Target, a single-stranded DNA-binding protein from Nitrospirota: MRSAGRPRRPLILSRERRKIMSFNKVIIMGNLTKDPDLRYIPTSSAPVARFTVAVNSKYKQNGEMKEDVLFMDTVVFGKQAENCGQYLSKGRPVLVEGKLKEKSWEHEGQKHRKIEILASNVRFLTKKESTGEPELSDLEVPDEPKESF

Starting design, a 94-residue minibinder: EEDDFPPPDDPNEPWISIRRDGERFRMRVFFSEGGKRTVLIIRFTPTTKFENELYKYIRELIKKYSMKEIRELLREFVKERGEEDVELTERELQ

The two are predicted to dock like this:
């Protein structure tokens, strides 16, 4: 009464591993919500700075102006991290270029997730005195620490 | 109060952080030894000369010394150079 056996061939697909194309780029402009936290980690060759950027958007709906705010955590490594820690502070306007990264961890059996920007470039902007709006008057990250230390 | 960073992948990984607090700096030295997790908190008002030297000094220290040694060296460095408003607090973390 046994009519068929199972095939014994493995179900391994012999396909070449596909070349995966992906794209991950983000650019934001906004203001720091607090001073950056600059850290030096002994097992790392580069320091790291973290800060949050508030990005405000205004739009019209039925003739009425509306606002939306995005709070975006940003991480920066290396020389730029030191520059961020030295020269940025709460309220400063910045333009950040980078990619989105998910950070996850487990604490006391619970999983946590957070999306942040891994910055490739941080540009320090100058506020216009009369309006407080960001403006592009000095687009350079300082090359060296200031002598006035 | 709430941490400014998510925790690292290794909760016992040592670090030194520097943050502005108005015109003052808040420096924190974290390390774990024998299961005890400790943060040394140093608040001070920098002179211009001191601030420039501190970042360079920290980079050099991390390459050469253990966190226990760095903690003591930073204590003395800040005391000698950042002097008048130096506040030191040490806490054990859960």
């Amino acid at each position: 009464m046994r009519s068929a056996g199972r095939p014994r061939r493995p179900l391994i697909l012999s396909r070449e591993r596909r070349k995966i194309m992906s794209f991950n780029k983000v650019i934001i402009m906004g203001n720091l919500t607090k001073d950056p936290d600059l850290r030096y980690i002994p097992t790392s060759s580069a320091p790291v700075a973290r800060f949050t950027v508030a990005v405000n958007s205004k739009y019209k709906q039925n003739g009425e102006m509306k606002e939306d705010v995005l709070f975006m955590d940003t991480v920066v490594f290396g020389k730029q991290a030191e520059n961020c820690g030295q020269y940025l502070s709460k309220g400063r306007p910045v333009l950040v270029e980078g990619k989105l990264k998910e950070k996850s961890w487990e604490h006391e059996g619970q999983k946590h997730r957070k999306i942040e920007i891994l910055a490739s470039n941080v540009r320090f902007l100058t506020k216009k005195e009369s309006t407080g709006e960001p403006e592009l008057s000095d687009l350079e990250v300082p090359d060296e620490p200031k002598e006035s230390f | 109060e709430e941490d400014d960073f998510p925790p690292p992948d290794d909760p016992n990984e040592p670090w030194i952080s520097i943050r502005r607090d108005g015109e003052r700096f808040r420096m924190r030295v974290f390390f774990s030894e024998g299961g005890k997790r400790t943060v040394l908190i140093i608040r001070f008002t920098p002179t211009t000369k001191f601030e420039n030297e501190l970042y360079k000094y920290i980079r050099e220290l991390i390459k050469k010394y253990s966190m226990k040694e760095i903690r003591e060296l930073l204590r003395e460095f800040v005391k000698e150079r950042g002097e008048e408003d130096v506040e030191l607090t040490e806490r054990e973390l859960q």

The site centers on a target strand running from Asp37 to Tyr40. Loops on either side supply Asp35, Ile41 and Pro42, and a nearby helix carries Lys79, Glu82 and Gln86. The binder pairs its first strand with the target's, backbone to backbone, and lays its first helix alongside, while its N-terminal loop reaches the target's Trp105 and Lys114.

Every structure and outcome here is a computed prediction, and none comes from the lab. Each variant is compared with the baseline, meaning the best design up to that point. Changes always refer to binder positions.

## Variant 1: I58A

Q: Is I58A predicted to make the binder stick better to the target?

A: No, predicted binding is far worse. Ile58, in the binder's first helix, rests against the target's Tyr40, and with alanine there the complex has no reliable modelled arrangement. A branched hydrocarbon suits an aromatic ring, and a lone methyl group probably cannot reach far enough to cover it.

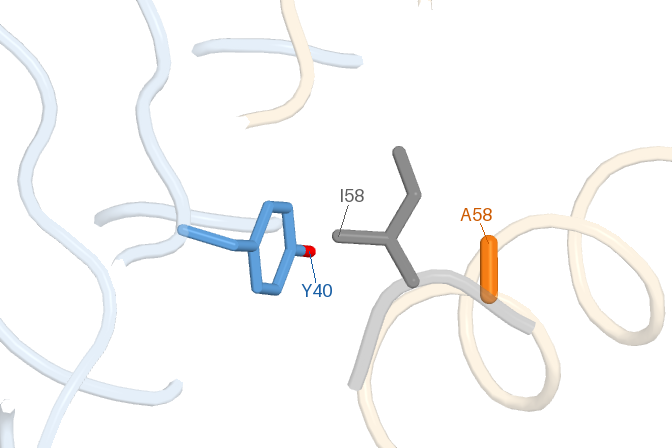
I58A beside the target's Tyr40, with the old side chain in gray, the new one in orange and target residues in blue. Here and below, any dashes link polar atoms that lie close in one sampled model; the description keeps to bonds found in a majority of the models.

## Variant 2: F31K

Q: Is the F31K variant expected to bind more tightly or more loosely than the baseline?

A: Much more loosely, in the prediction. The binder's Phe31 lies in its second strand and has no lasting contact with the target, yet the lysine version cannot be placed with confidence. Contacts do not explain this. The ring may support the binder's own fold, a job poorly suited to a charged side chain.

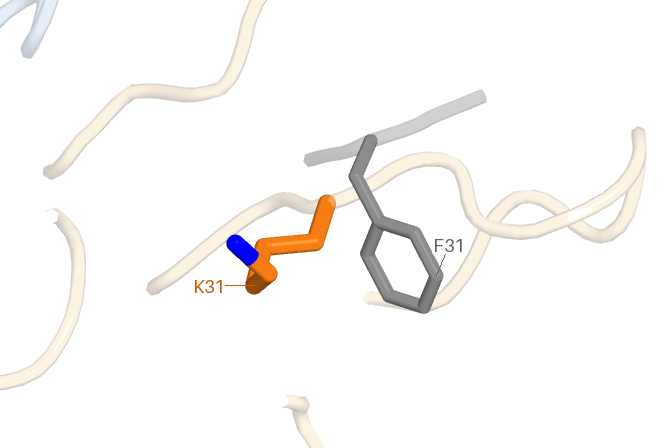
F31K, with no target residue near enough to draw.

## Variant 3: W15Y, I18V and F30Y

Q: Does the variant with W15Y, I18V and F30Y gain or lose predicted affinity?

A: It gains predicted affinity and becomes the baseline. In the binder's first strand, Trp15 leans on the target's Arg39. Tyr15 keeps that contact, adds a hydrogen bond to the arginine and also touches Ile41. Val18 retains the backbone hydrogen bond that Ile18 makes with the target's Leu38, and now nestles against Leu38 and Tyr40 too. Position 30, in the second strand, stays out of steady contact.

Elsewhere, the binder's Asn52 gains a hydrogen bond to the target's Gln86, and its Arg59 comes near the like-charged Lys79. Binder residues Glu13, Ser17 and Arg28 lose their links to the target's Thr43, Arg39 and Asp37, respectively. A closer fit along the paired strands plausibly outweighs the losses, though no single change can take the credit.

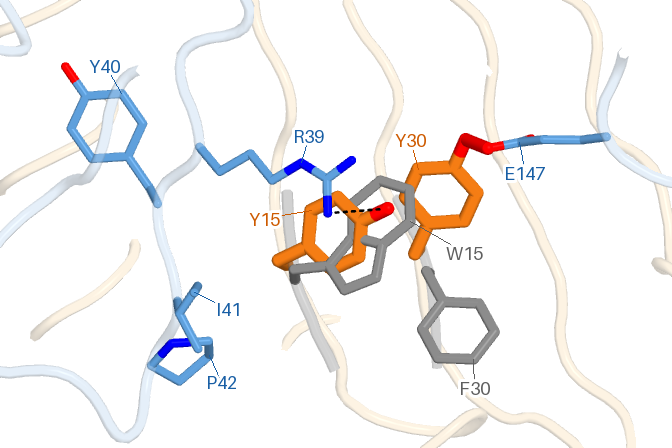
W15Y and F30Y, shown with target residues including Arg39, Tyr40, Ile41 and Pro42.

## Variant 4: E51R, K56R and R59L

Q: E51R, K56R and R59L together would impair predicted recognition of the target. True?

A: True, predicted recognition is badly impaired. All three sit in the binder's first helix. Arg51 hydrogen-bonds to the target's Gln86, which Glu51 only grazes, and to the backbone of Glu82. Leu59 gives up Arg59's salt bridge to Glu82 and settles on Tyr40 and Pro42. Arg56 takes over the salt bridge, from a position that had no steady contact.

The binder shifts, however. Its Asn52 loses the hydrogen bond to Gln86, and its Tyr55 moves off Leu38 and Gln86 onto Tyr40. The new contacts apparently do not make up for the displaced ones.

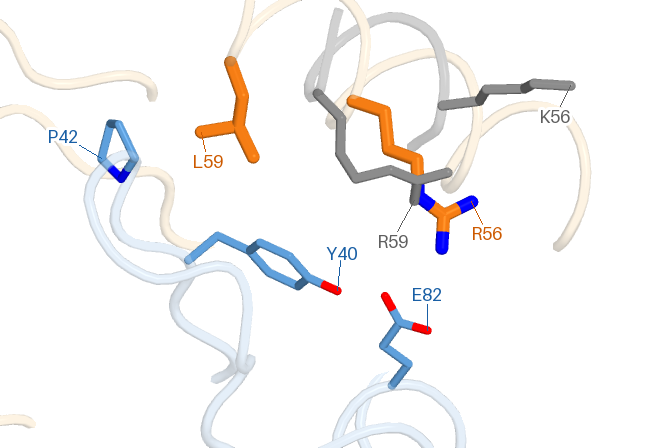
R59L and K56R with the target's Tyr40, Pro42 and Glu82, the baseline binder overlaid on the variant's pose.

## Variant 5: Y55A, K56R and R59L

Q: If Y55A, K56R and R59L were made, would modelled binding suffer?

A: Yes, modelled binding suffers greatly. Tyr55, in the binder's first helix, lies against the target's Leu38 and Gln86 and hydrogen-bonds to the Gln86 backbone. Ala55 touches Tyr40 instead. Leu59 moves onto the target's Tyr40, Ile41 and Pro42, while Arg56 only brushes Glu82, leaving the salt bridge unreplaced.

In the shifted complex, the binder's Asn52 parts from Gln86 and its Ile58 from Tyr40. The binder seems to lose much of its hold on the target's helix.

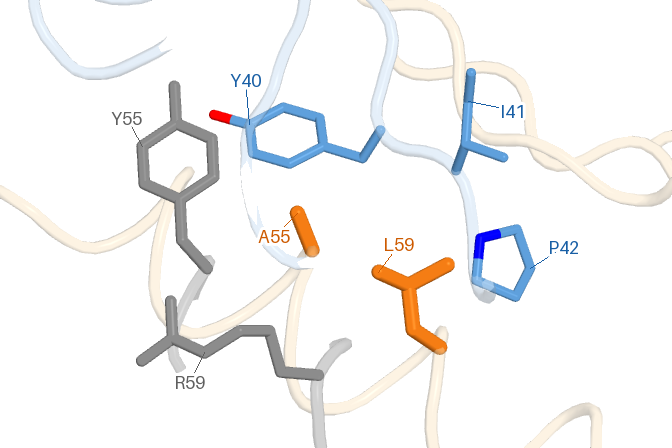
R59L and Y55A with the target's Tyr40, Ile41 and Pro42, the baseline binder overlaid on the variant's pose.

## Variant 6: T48I, K56R and R59L

Q: Do T48I, K56R and R59L improve the binder's predicted grip?

A: No, the predicted grip is far weaker, and no dependable binding position emerges. Of these three residues in the binder's first helix, only Arg59 steadily touches the target in the baseline. Leucine cannot pair with the charge on Glu82, which makes R59L a suspect, but K56R accompanies it every time so far.

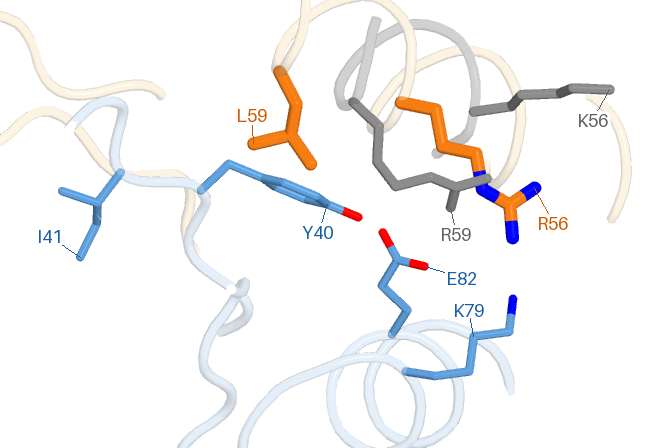
R59L and K56R overlaid on the baseline's pose, with the target's Tyr40, Ile41, Lys79 and Glu82.

## Variant 7: Y55A

Q: Should Y55A alone give tighter or looser binding in the model?

A: Far looser modelled binding, with no convincing placement on the target. This isolates the binder's Tyr55. Its ring offers a broad surface to the target's Leu38 and Gln86, and its hydroxyl is suited to bonding with the Gln86 backbone. Alanine has neither feature, which likely explains the loss.

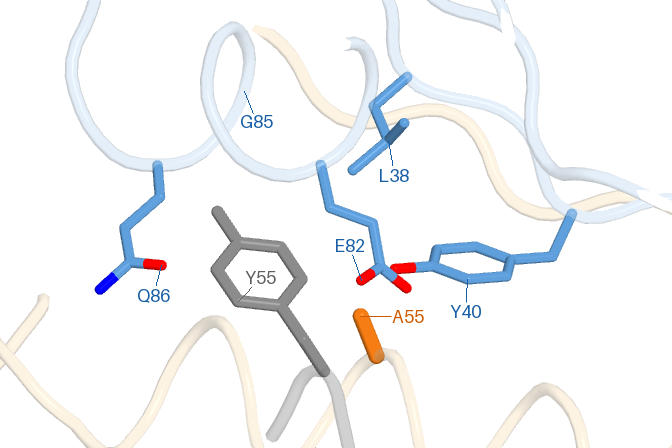
Y55A overlaid on the baseline's pose, with the target's Leu38, Tyr40, Glu82, Gly85 and Gln86.

## Variant 8: Y55A, K56R and L61V

Q: Does computed affinity rise or fall with Y55A, K56R and L61V?

A: Computed affinity falls sharply, and the binder's position becomes uncertain. Its Lys56 and Leu61, both in the first helix, have no regular target partners in the baseline. Removing Tyr55 from the target's Leu38 and Gln86 could account for the whole result, so we learn only that the other two changes do not rescue it.

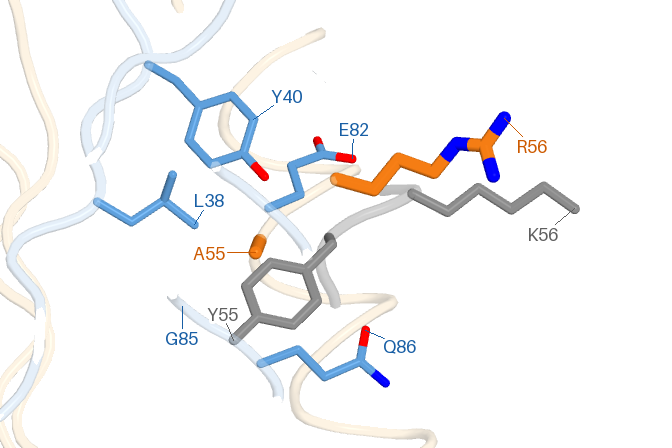
Y55A and K56R overlaid on the baseline's pose, with the target's Leu38, Tyr40, Glu82, Gly85 and Gln86.

## Variant 9: P14Y

Q: P14Y would weaken predicted recognition. True?

A: True, predicted recognition is much weaker. The binder's Pro14, in the loop just before its first strand, sits against the target's Pro42. With tyrosine, no trustworthy complex is modelled. Proline is compact and restricts the backbone, so it may set up the strand for pairing in a way a bulky tyrosine cannot.

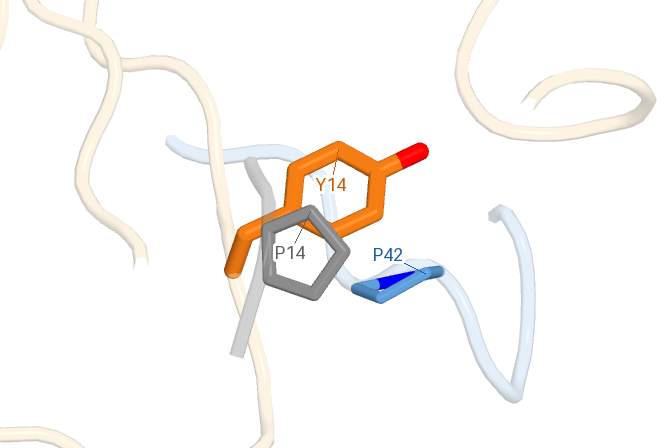
P14Y next to the target's Pro42.

## Variant 10: E2K, D4E and I62T

Q: Would E2K, D4E and I62T come at a cost to predicted binding?

A: Yes, predicted binding is worse. In the binder's N-terminal loop, position 2 has no steady partner before or after, and position 4 trades a glancing contact with the target's Lys34 for one with Leu118. In the first helix, Ile62 packs against the target's Tyr40 and Pro42, whereas Thr62 hardly reaches them. The binder shifts, and its Pro14 leaves Pro42.

A smaller, more polar side chain on this hydrophobic patch is the likeliest cause, though I62T is not tested alone.

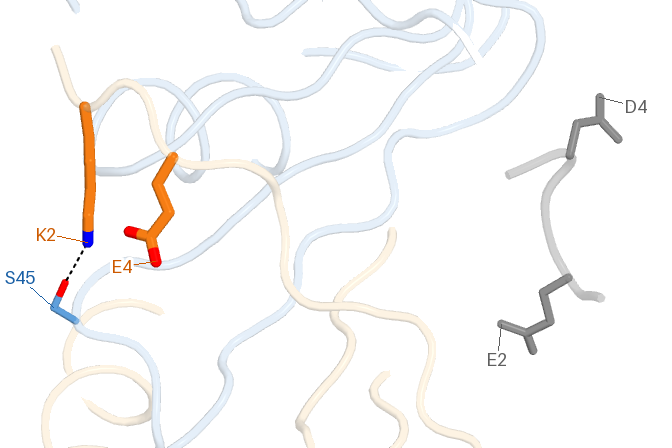
D4E and E2K with the target's Ser45, the baseline binder overlaid on the variant's pose.

## Variant 11: I16K, R59K and E92D

Q: Are I16K, R59K and E92D expected to help the binder stick?

A: No, expected binding is far worse. The binder's Lys16 keeps the backbone hydrogen bond that Ile16 makes to the target's Tyr40, and adds packing on Tyr40 and Pro42 and a hydrogen bond to Ser45. Lys59 loses the Glu82 salt bridge and just skims Tyr40. Position 92, in the fourth strand, remains without steady contact.

The binder adopts a different pose altogether. In this combination, a positive charge at 59 is not enough to preserve the bridge.

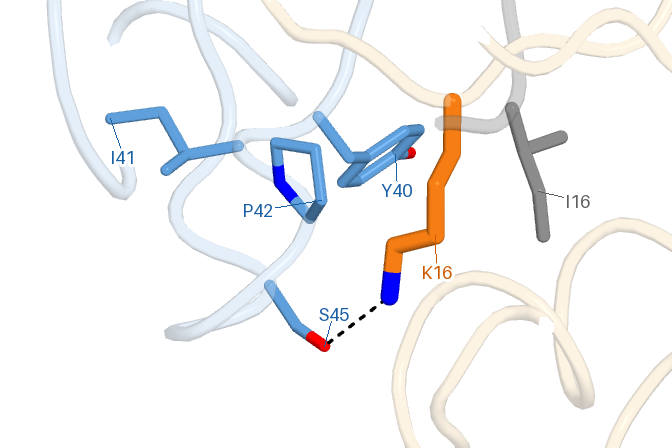
I16K with the target's Tyr40, Ile41, Pro42 and Ser45.

## Variant 12: E1Y, F5Y and R59T

Q: With E1Y, F5Y and R59T, is the modelled hold tighter or looser?

A: The modelled hold is much looser, and the prediction settles on no clear arrangement. In the baseline's N-terminal loop, Glu1 has no fixed partner, while Phe5 rests on the target's Arg50 and Phe51. Tyrosine adds a hydroxyl that may fit poorly there. Threonine at 59 is also short and uncharged, so it cannot form a salt bridge with the target's Glu82. The effects cannot be separated.

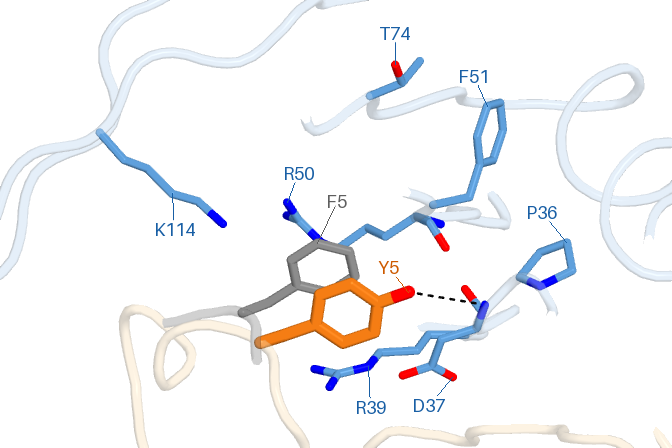
F5Y among target residues including Asp37, Arg39, Arg50, Phe51 and Lys114.

## Variant 13: K63L

Q: Does K63L add to or subtract from predicted affinity?

A: It lowers predicted affinity. Neither lysine nor leucine at this spot in the binder's first helix touches the target consistently. Still, the binder shifts and its Val18 loses contact with the target's Tyr40. The effect appears indirect, and the contacts do not reveal its cause.

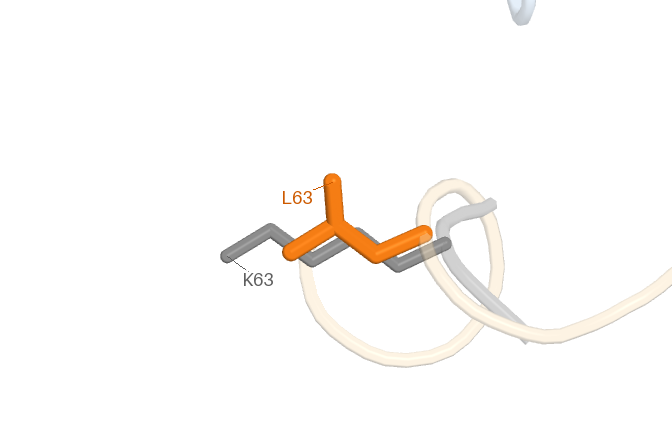
K63L, with no target residue within drawing distance.

## Variant 14: F25I

Q: F25I would impair recognition in the prediction. True?

A: Not true; predicted recognition improves, and this variant becomes the baseline. Position 25, in the binder's second strand, has no steady target contact with either residue. The binder's Arg20 gains contact with the target's Asp35, while its Pro14 comes off Pro42 and its Val18 off Tyr40.

These exchanges do not clearly explain the gain. Isoleucine favors strands and may help the binder's own packing. Since Val18 also leaves Tyr40 with K63L, that contact alone is a poor guide to the outcome.

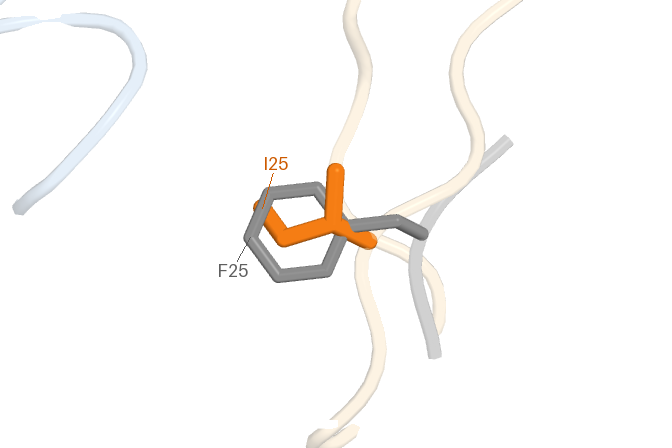
F25I, with no target residue close enough to show.

## Variant 15: V18I, I58A and R59E

Q: If V18I, I58A and R59E were made, would computed binding suffer?

A: Yes, computed binding suffers heavily, and no credible complex results. The binder's Val18, which fits against the target's Leu38, reverts to the larger isoleucine. Ala58 shortens the side chain facing Tyr40, a change already very costly on its own in the starting design. Glu59 replaces a salt bridge to the target's Glu82 with a likely repulsion. Each could contribute.

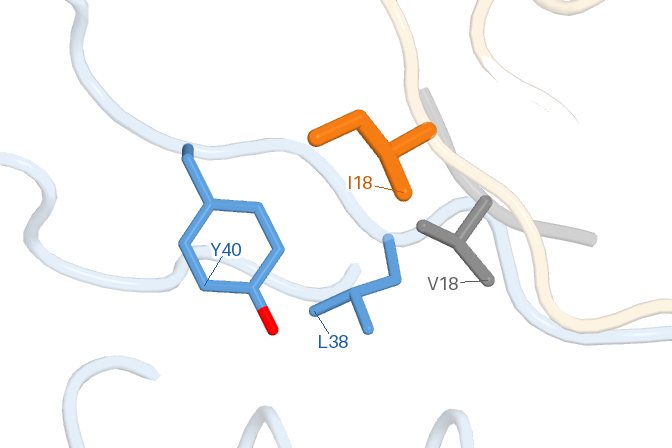
V18I beside the target's Leu38 and Tyr40.

## The final design

The best design overall is variant 14, carrying W15Y, I18V, F25I and F30Y: EEDDFPPPDDPNEPYISVRRDGERIRMRVYFSEGGKRTVLIIRFTPTTKFENELYKYIRELIKKYSMKEIRELLREFVKERGEEDVELTERELQ

It is predicted to bind far better than the starting design, and its interface is modelled with confidence.

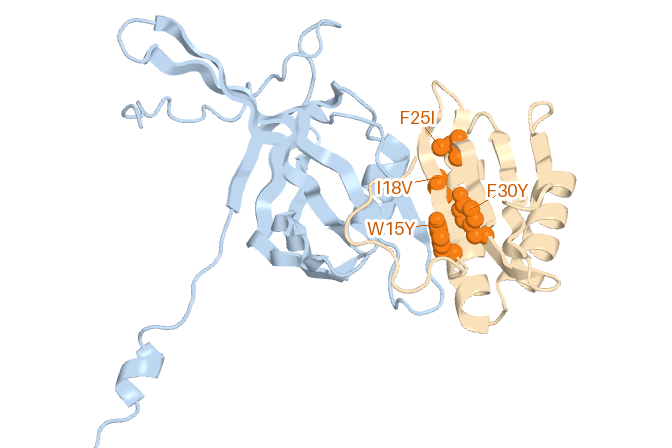
The whole final complex, with the target in pale blue, the binder in pale orange and the side chains that differ from the start as orange spheres.

## What this target wants

The predictions favor a binder strand paired with the target's, through backbone hydrogen bonds from positions 16 and 18 to Tyr40 and Leu38. Tyrosine at 15, against the target's Arg39 and Ile41, and a compact valine at 18 do well as part of a combined change.

The target's patch from Tyr40 to Pro42 appears to want substantial hydrophobic side chains, supplied by the binder's Ile58, Ile62 and Met67. Its helix takes polar partners: the binder's Arg59 forms a salt bridge with Glu82, and Asn52 and Arg20 hydrogen-bond to Gln86. Every variant replacing Arg59 does far worse, although each carries other changes too.

The predictions also favor keeping the binder's Tyr55 and Pro14, even though neither is among the final design's steady contacts. They argue against alanine at 55 or 58, tyrosine at 14, and changes that add contacts while pulling the binder out of position. Residues away from the interface count as well: isoleucine is favored at 25, while lysine at 31 and leucine at 63 are best avoided.